Substitutions in a nanobody designed against a peptidase A2 domain-containing protein

The target was a peptidase A2 domain-containing protein from a Betaproteobacteria bacterium: MQSVSTYSPASPASIPRVSARLAPTFTTPRPEGHLVLIGLGSRSDHVFGYVLIDSGADYVVLSEHSGLGAGIALPSKPTTTLSGVGGSVPAALMRGIDLEFQGFHIKADVMFDYSNSVDPLFGRSGILALQDLGMDQKDWHWNR

The starting nanobody, numbered sequentially along its chain, was: EVQLVESGGGLVQAGGSLRLSCVASGIISNLDDAAWYRQPPGNERDWVATIFDDETFYADSVKGRFTVSRDNAKNTLYLQMNSLEPEDTATYYCWDYDNRIWGQGTLVTVSS

In silico complex, binder last:
């Protein structure tokens, strides 16, 4: 039996598991999806809850602290900057990071925010990874 | 083993200035890439400023008022804080990217 993800079975009581099929028929006030950073080896998953889907952003953006906790081999120093309307922060781009989004396991490039101040968001690197699985936007709903 | 020790916190009137220091002690490979964070009472730790690859980065709330700098000869990171506001009241922490360690913190209280 293939396990679906590495996150804890204890999630049904306190953090419900989100199935990919449960999301397509409901409306949210913003385009959001349930995101998990999958822990490597014996490390714990990092559950973000519902995260903004932002097709204007190039990458999925997550905090450095979440990456370290999940066992991602982050560089000790930032290697680039993450720029946005409110300014720029130091960051590192990591390729092929294992995520669970709306219950689907994907691999996506992630910009890890070394300021640990930018809210997590699901940019084009994540959206394209879902499209590679044959999903498109009609598999979930949001207000635009 | 390495330690970071912040100092320079205290009580100051709104509009005033303080300079914080973070001195790295022990055998530290560098303090070249480092950051300041702050934790307001009862709140989460917030990013303030980073010095990385000789560039500086600031949270929007402190731009134009705070300046991060370092003195490599003294292995010391500084935060010059001007035009202080009551909202700047927090415990300020130093972060070393290479060693991934925090300092003990120094309390800044800004009275109105």
């Amino acid at each position: 039996m293939q396990s679906v993800s590495t996150y804890s079975p204890a999630s049904p009581a306190s953090i419900p598991r989100v199935s990919a099929r449960l999301a397509p028929t409901f409306t949210t006030p913003r385009p959001e999806g349930h995101l998990v950073l999958i822990g490597l080896g014996s490390r714990s998953d990092h559950v973000f809850g519902y995260v903004l889907i932002d097709s204007g952003a190039d990458y999925v953006v997550l905090s450095e602290h979440s990456g370290l906790g999940a066992g991602i081999a982050l560089p000790s120093k930032p290697t680039t900057t993450l720029s946005g309307v409110g300014g720029s922060v130091p960051a590192a781009l990591m390729r092929g990071i294992d995520l669970e989004f709306q219950g689907f396991h994907i691999k996506a490039d992630v910009m890890f925010d070394y300021s640990n101040s930018v809210d997590p968001l699901f940019g084009r690197s994540g959206i394209l990874a879902l499209q590679d699985l044959g999903m498109d936007q009609k598999d979930w709903h949001w207000n635009r | 083993e390495v330690q970071l020790v912040e100092s320079g916190g205290g009580l100051v009137q709104a509009g005033g200035s303080l300079r914080l220091s973070c001195v790295a002690s022990g055998i530290i490979s560098n303090l070249d890439d480092a950051a300041w964070y702050r934790q307001p009472p009862g709140n989460e730790r917030d990013w303030v400023a980073t010095i990385f690859d000789d560039e500086t980065f600031y949270a929007d709330s402190v731009k134009g008022r705070f300046t991060v700098s370092r003195d490599n000869a003294k292995n010391t990171l500084y935060l010059q804080m001007n035009s202080l506001e009551p909202e700047d009241t927090a415990t300020y922490y130093c972060w070393d990217y290479d060693n991934r360690i925090w300092g003990q913190g120094t309390l800044v209280t800004v009275s109105s």

Nothing was measured in the laboratory, and all structures and effects described here were computed predictions.

The first mutant carried T56P in CDR2 of the binder, where the threonine had made no steady contact with the target. Its predicted association was favored over that of the starting design, and it became the parent, the design on which further substitutions were made and against which they were compared. The proline made no steady contact either, but its neighbor F57 now reached target S88. Proline restricts the backbone and may have helped to position that neighbor.

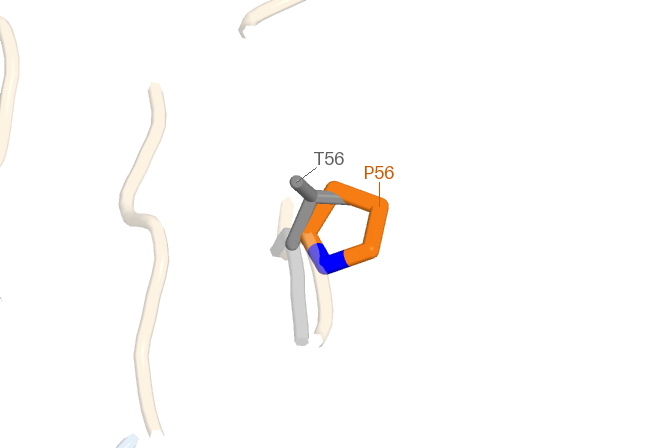
The site of T56P, with no target residue near enough to be drawn; in the close-ups the old side chain is gray, the new one orange and target residues blue. Here and below, any dashes link polar atoms that lie close in one sampled model; only those that persist from model to model count as bonds in the text.

F52Y added a hydroxyl to a CDR2 phenylalanine that lay against target P78, T79 and T80. After this substitution, the predicted affinity was much lower, and the parent was kept. The mutant could not be placed reliably on the target. A buried hydroxyl needs a hydrogen-bonding partner, and it may have lacked one in this parent's binding arrangement.

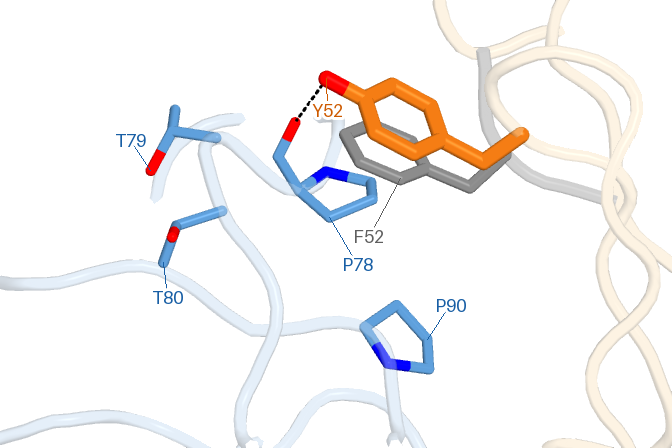
F52Y beside target P78, T79, T80 and P90.

F57N replaced the CDR2 ring that covered target T81, S88 and P90 with a small polar amide. Much weaker binding was computed, and the substitution was dropped. No dependable complex emerged, but the result suggested that this patch of strand, with its proline ring and threonine methyl group, called for a nonpolar partner.

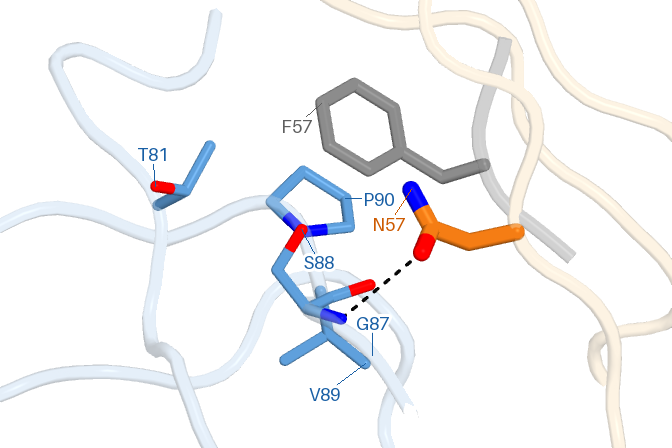
F57N with target T81, G87, S88, V89 and P90.

R100F altered CDR3, where the arginine formed a salt bridge with target E64, leaned on target L68 and S76, and hydrogen-bonded to the backbone of target P75. For this mutant, predicted association was strongly disfavored relative to the parent, which was retained. Its position on the target was uncertain. Phenylalanine can supply neither charge nor side-chain hydrogen bonds, and a rigid ring was probably a poor stand-in for the long, flexible arginine.

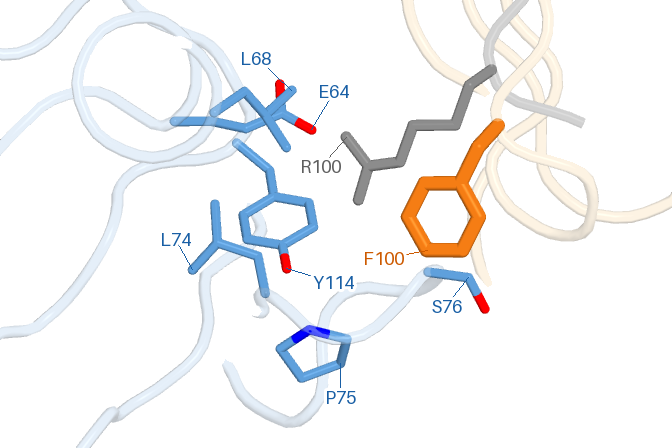
R100F among target E64, L68, P75 and S76.

F57V exchanged the ring over target T81, S88 and P90 for a small, branched hydrocarbon. The predicted affinity was much higher, and T56P/F57V became the parent. The binder shifted on the target, with the valine resting on target S88, V89 and P90. Binder D53 gained a salt bridge to target K77, and binder D98 a hydrogen bond to target S76, while binder Y37, K63 and Y97 lost hydrogen bonds to the target backbone at S115, G86 and Y114, respectively. Valine, unlike asparagine, kept the site nonpolar, and its compactness probably let the binder settle into a better overall fit.

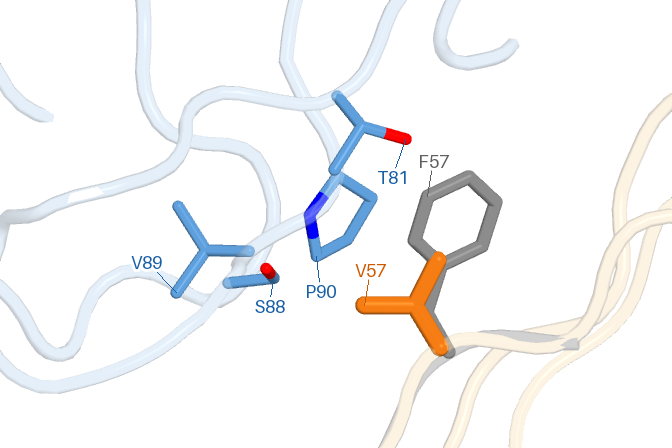
F57V with target T81, S88, V89 and P90, the old binder laid onto the new pose.

F52W enlarged the binder ring that now touched target P78, T79, T80 and P90. The computation gave much weaker binding, so the parent stood. Tryptophan kept contact with target P78, T79 and T80 but not P90, and the salt bridge from binder D53 to target K77 disappeared. The bulkier indole may have displaced this part of CDR2 enough to pull the adjacent aspartate away.

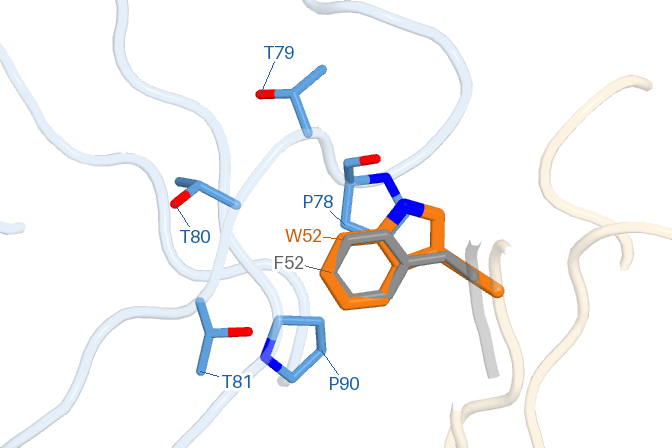
F52W next to target P78, T79, T80, T81 and P90.

F52Y/V57I changed both that ring and the valine lying on target S88, V89 and P90. The modelled association was heavily disfavored against the parent, and neither substitution was kept. In a shifted complex, the tyrosine touched only target P78, the isoleucine no longer met target V89, and binder D53 lost its bridge to target K77. Added bulk at two sites flanking target P90 may have disturbed the fit, but the blame could not be assigned to either substitution alone.

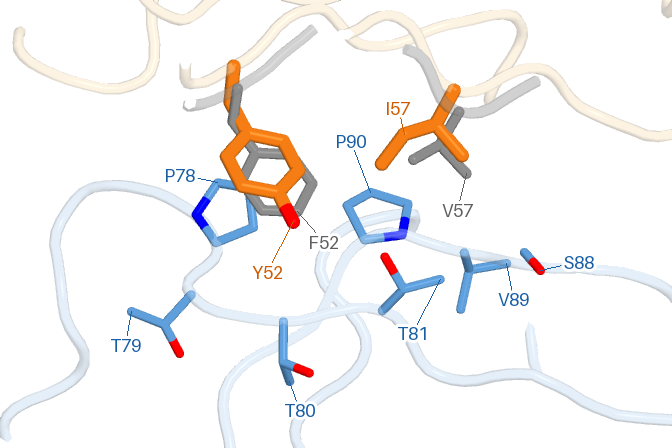
F52Y/V57I along target P78 to T81 and S88 to P90.

Y97F removed the hydroxyl from a CDR3 tyrosine that sat against target K77, P78 and Y114. The expected affinity fell steeply, and the parent was unchanged. No trustworthy placement was obtained. The hydroxyl apparently mattered, although the contacts did not show why, since the tyrosine made no steady hydrogen bond to the target in this parent.

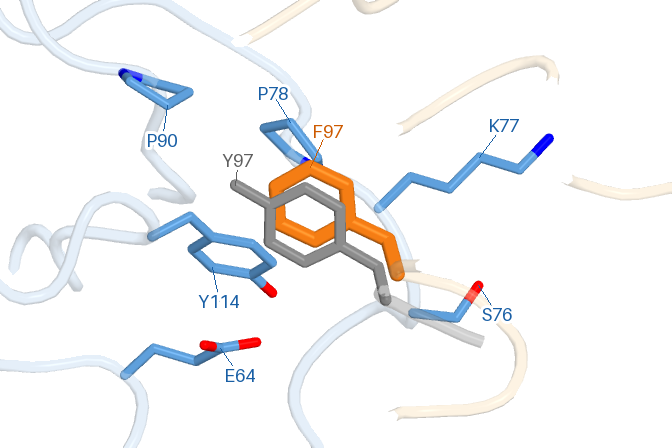
Y97F surrounded by target E64, S76, K77, P78, P90 and Y114.

D33E lengthened a CDR1 acid that both touched target K77 and formed a salt bridge with it. Binding was computed to be far weaker, and the aspartate stayed. Glutamate preserved both interactions, but binder D53 lost its own bridge to the same lysine. The extra methylene may have moved the lysine out of a position where both acids could reach it, so conserving the charge was not enough.

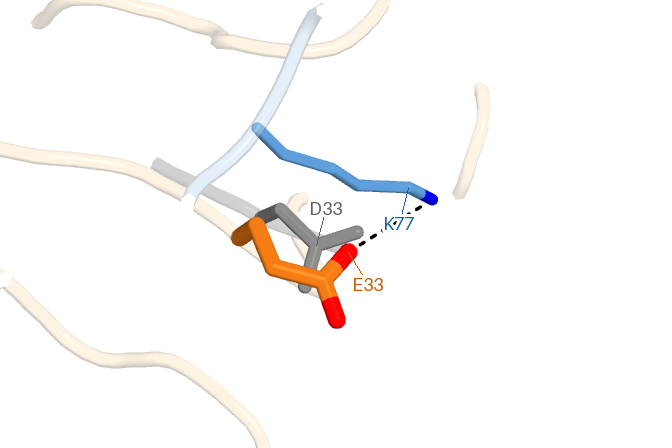
D33E facing target K77.

V57Y placed an aromatic ring where the binder's valine contacted target S88, V89 and P90. Association of this mutant was predicted to be much less favorable than that of the parent, and it was set aside. The complex was too uncertain to read. Together with valine's advantage over phenylalanine and the loss with asparagine, the result suggested that this site preferred a side chain both small and nonpolar.

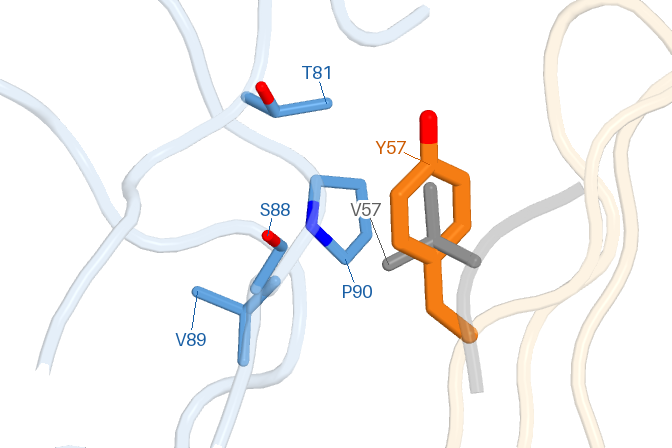
V57Y opposite target T81, S88, V89 and P90.

Y97A cut the tyrosine resting on target K77, P78 and Y114 back to a methyl group. The affinity was predicted to be far lower, and tyrosine was retained. The mutant found no well-defined position. Alanine could hardly cover the same surface, and since phenylalanine had also fared badly, the whole phenolic side chain appeared to be needed.

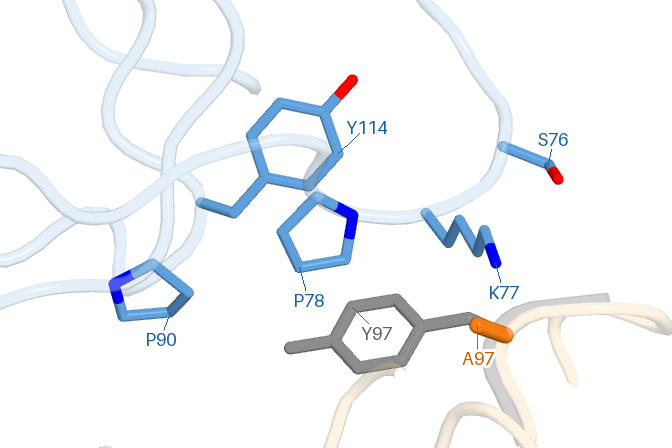
Y97A with target S76, K77, P78, P90 and Y114, the mutant laid onto the parent's pose.

F52W/E55G combined enlargement of the ring on target P78, T79, T80 and P90 with removal of a CDR2 glutamate that had no lasting target contact. Much weaker binding was computed for the pair, which was discarded. No reliable binding arrangement resulted. Tryptophan alone had already been damaging in this parent, and any flexibility added by glycine evidently did not compensate.

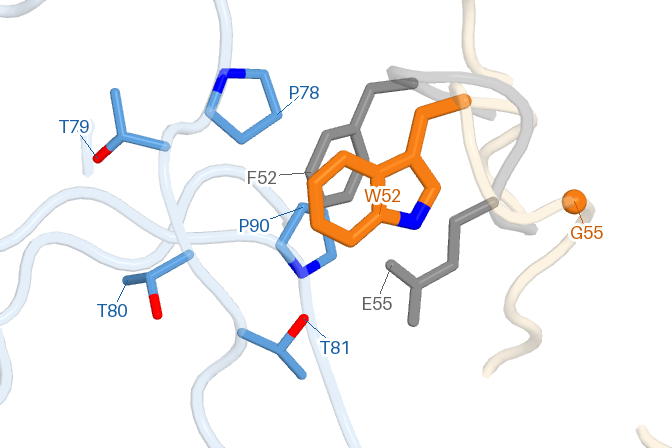
F52W/E55G near target P78, T79, T80, T81 and P90.

E55N/D98N replaced two binder acids with amides: E55, which had no steady contact, and D98 in CDR3, which hydrogen-bonded to target S76. Predicted association was favored over the parent's, and the mutant became the new parent. N55 still had no steady contact, and N98 only grazed target S76 and K77, so the contacts did not explain the gain. Removing negative charge may have helped, but neither substitution was tested alone.

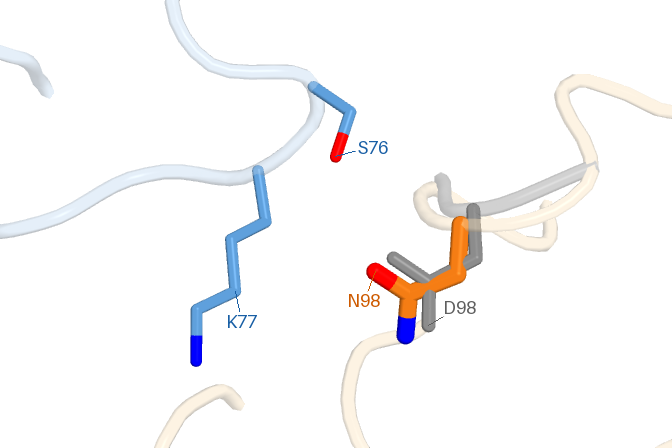
D98N beside target S76 and K77.

F52Y was then made in this new parent, whose phenylalanine lay on target P78, T79 and T80. The predicted affinity was about the same, and the substitution was not carried forward. Tyrosine kept those contacts and added hydrogen bonds to the backbone of target T80 and T81 and to the side chain of T81. These may have just repaid the cost of burying the hydroxyl. The contrast with the earlier F52Y mutants suggested that tolerance of tyrosine depended on the rest of the binder.

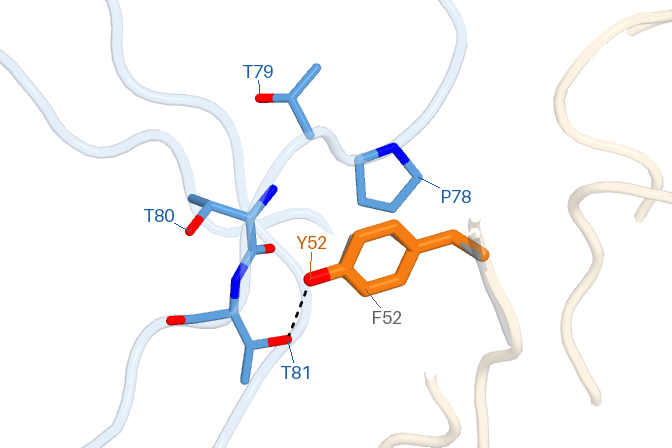
F52Y with target P78, T79, T80 and T81, the old binder laid onto the new pose.

R100G removed the side chain of a CDR3 arginine that by now only brushed target L68 and S76. Computed binding was far weaker, and the arginine was kept. The mutant could not be positioned with any certainty. Such light contacts did not account for so large a loss. Because phenylalanine had also been unfavorable, the arginine may have contributed through its charge or by supporting the shape of CDR3.

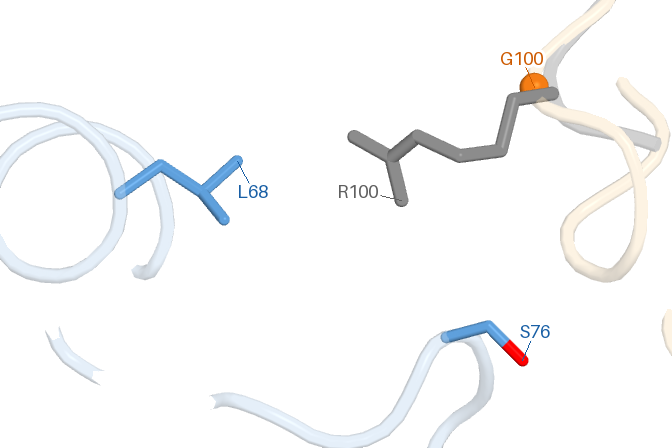
R100G with target L68 and S76, the mutant laid onto the parent's pose.

Y58L replaced a CDR2 tyrosine that made only marginal contact with target S88. The mutant's predicted association was on par with that of the parent, which remained in place. Leucine touched target S88 just as lightly, and binder Y97 lost contact with target Y114 at no evident cost. Position 58 probably lay too near the edge of the interface for this exchange to matter.

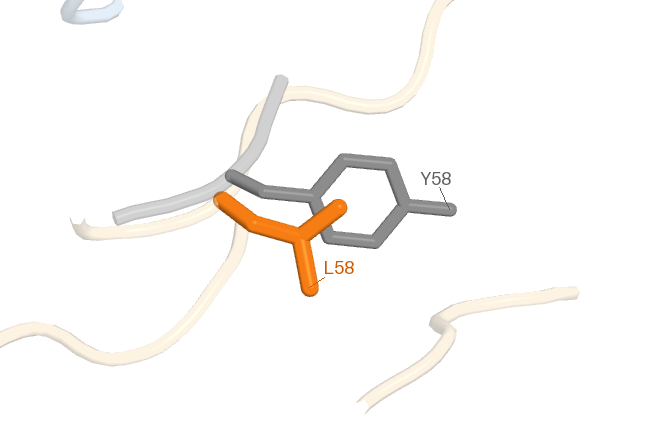
The site of Y58L, with no target residue near enough to be drawn.

The best design overall was E55N/T56P/F57V/D98N. It was predicted to bind much better than the starting nanobody, although its interface was modelled with only moderate confidence.

Its sequence was: EVQLVESGGGLVQAGGSLRLSCVASGIISNLDDAAWYRQPPGNERDWVATIFDDNPVYADSVKGRFTVSRDNAKNTLYLQMNSLEPEDTATYYCWDYNNRIWGQGTLVTVSS

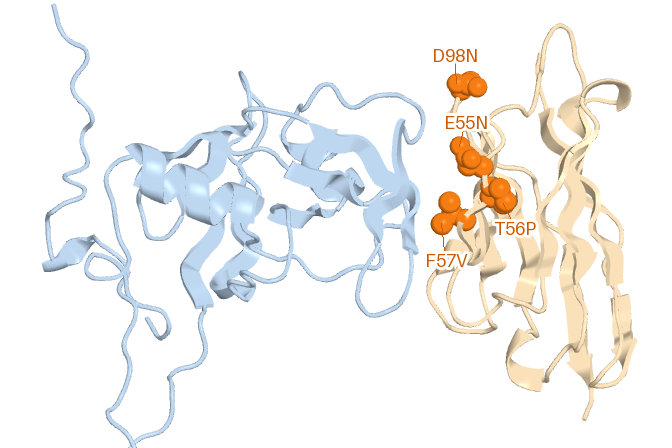
The final complex, with the target pale blue, the binder pale orange and the side chains that differ from the start shown as orange spheres.

Taken together, the predictions favored a binder that paired acids with target K77 and laid closely sized side chains along target P78 to T81 and S88 to P90. The lysine was met by binder D33 and D53, and each weakened mutant that could still be placed had lost the D53 bridge. Position 57 was best served by a compact, nonpolar valine, position 52 by phenylalanine, with tyrosine tolerated only in the last parent, and position 97 by tyrosine against target K77, P78 and Y114. Arginine was preferred at 100 despite its light final contacts. Proline at 56 and the pair of asparagines at 55 and 98 were also favored, while 58 accepted leucine. Binder W47 on target V89, P90 and S115, T50 on target P90, and Y37 and D60, hydrogen-bonded to the backbone of target Y114 and G87 respectively, completed the interface but were never varied. The predictions argued against glutamate at 33, tryptophan at 52, asparagine or an aromatic ring at 57, trimming the tyrosine at 97, and phenylalanine or glycine at 100.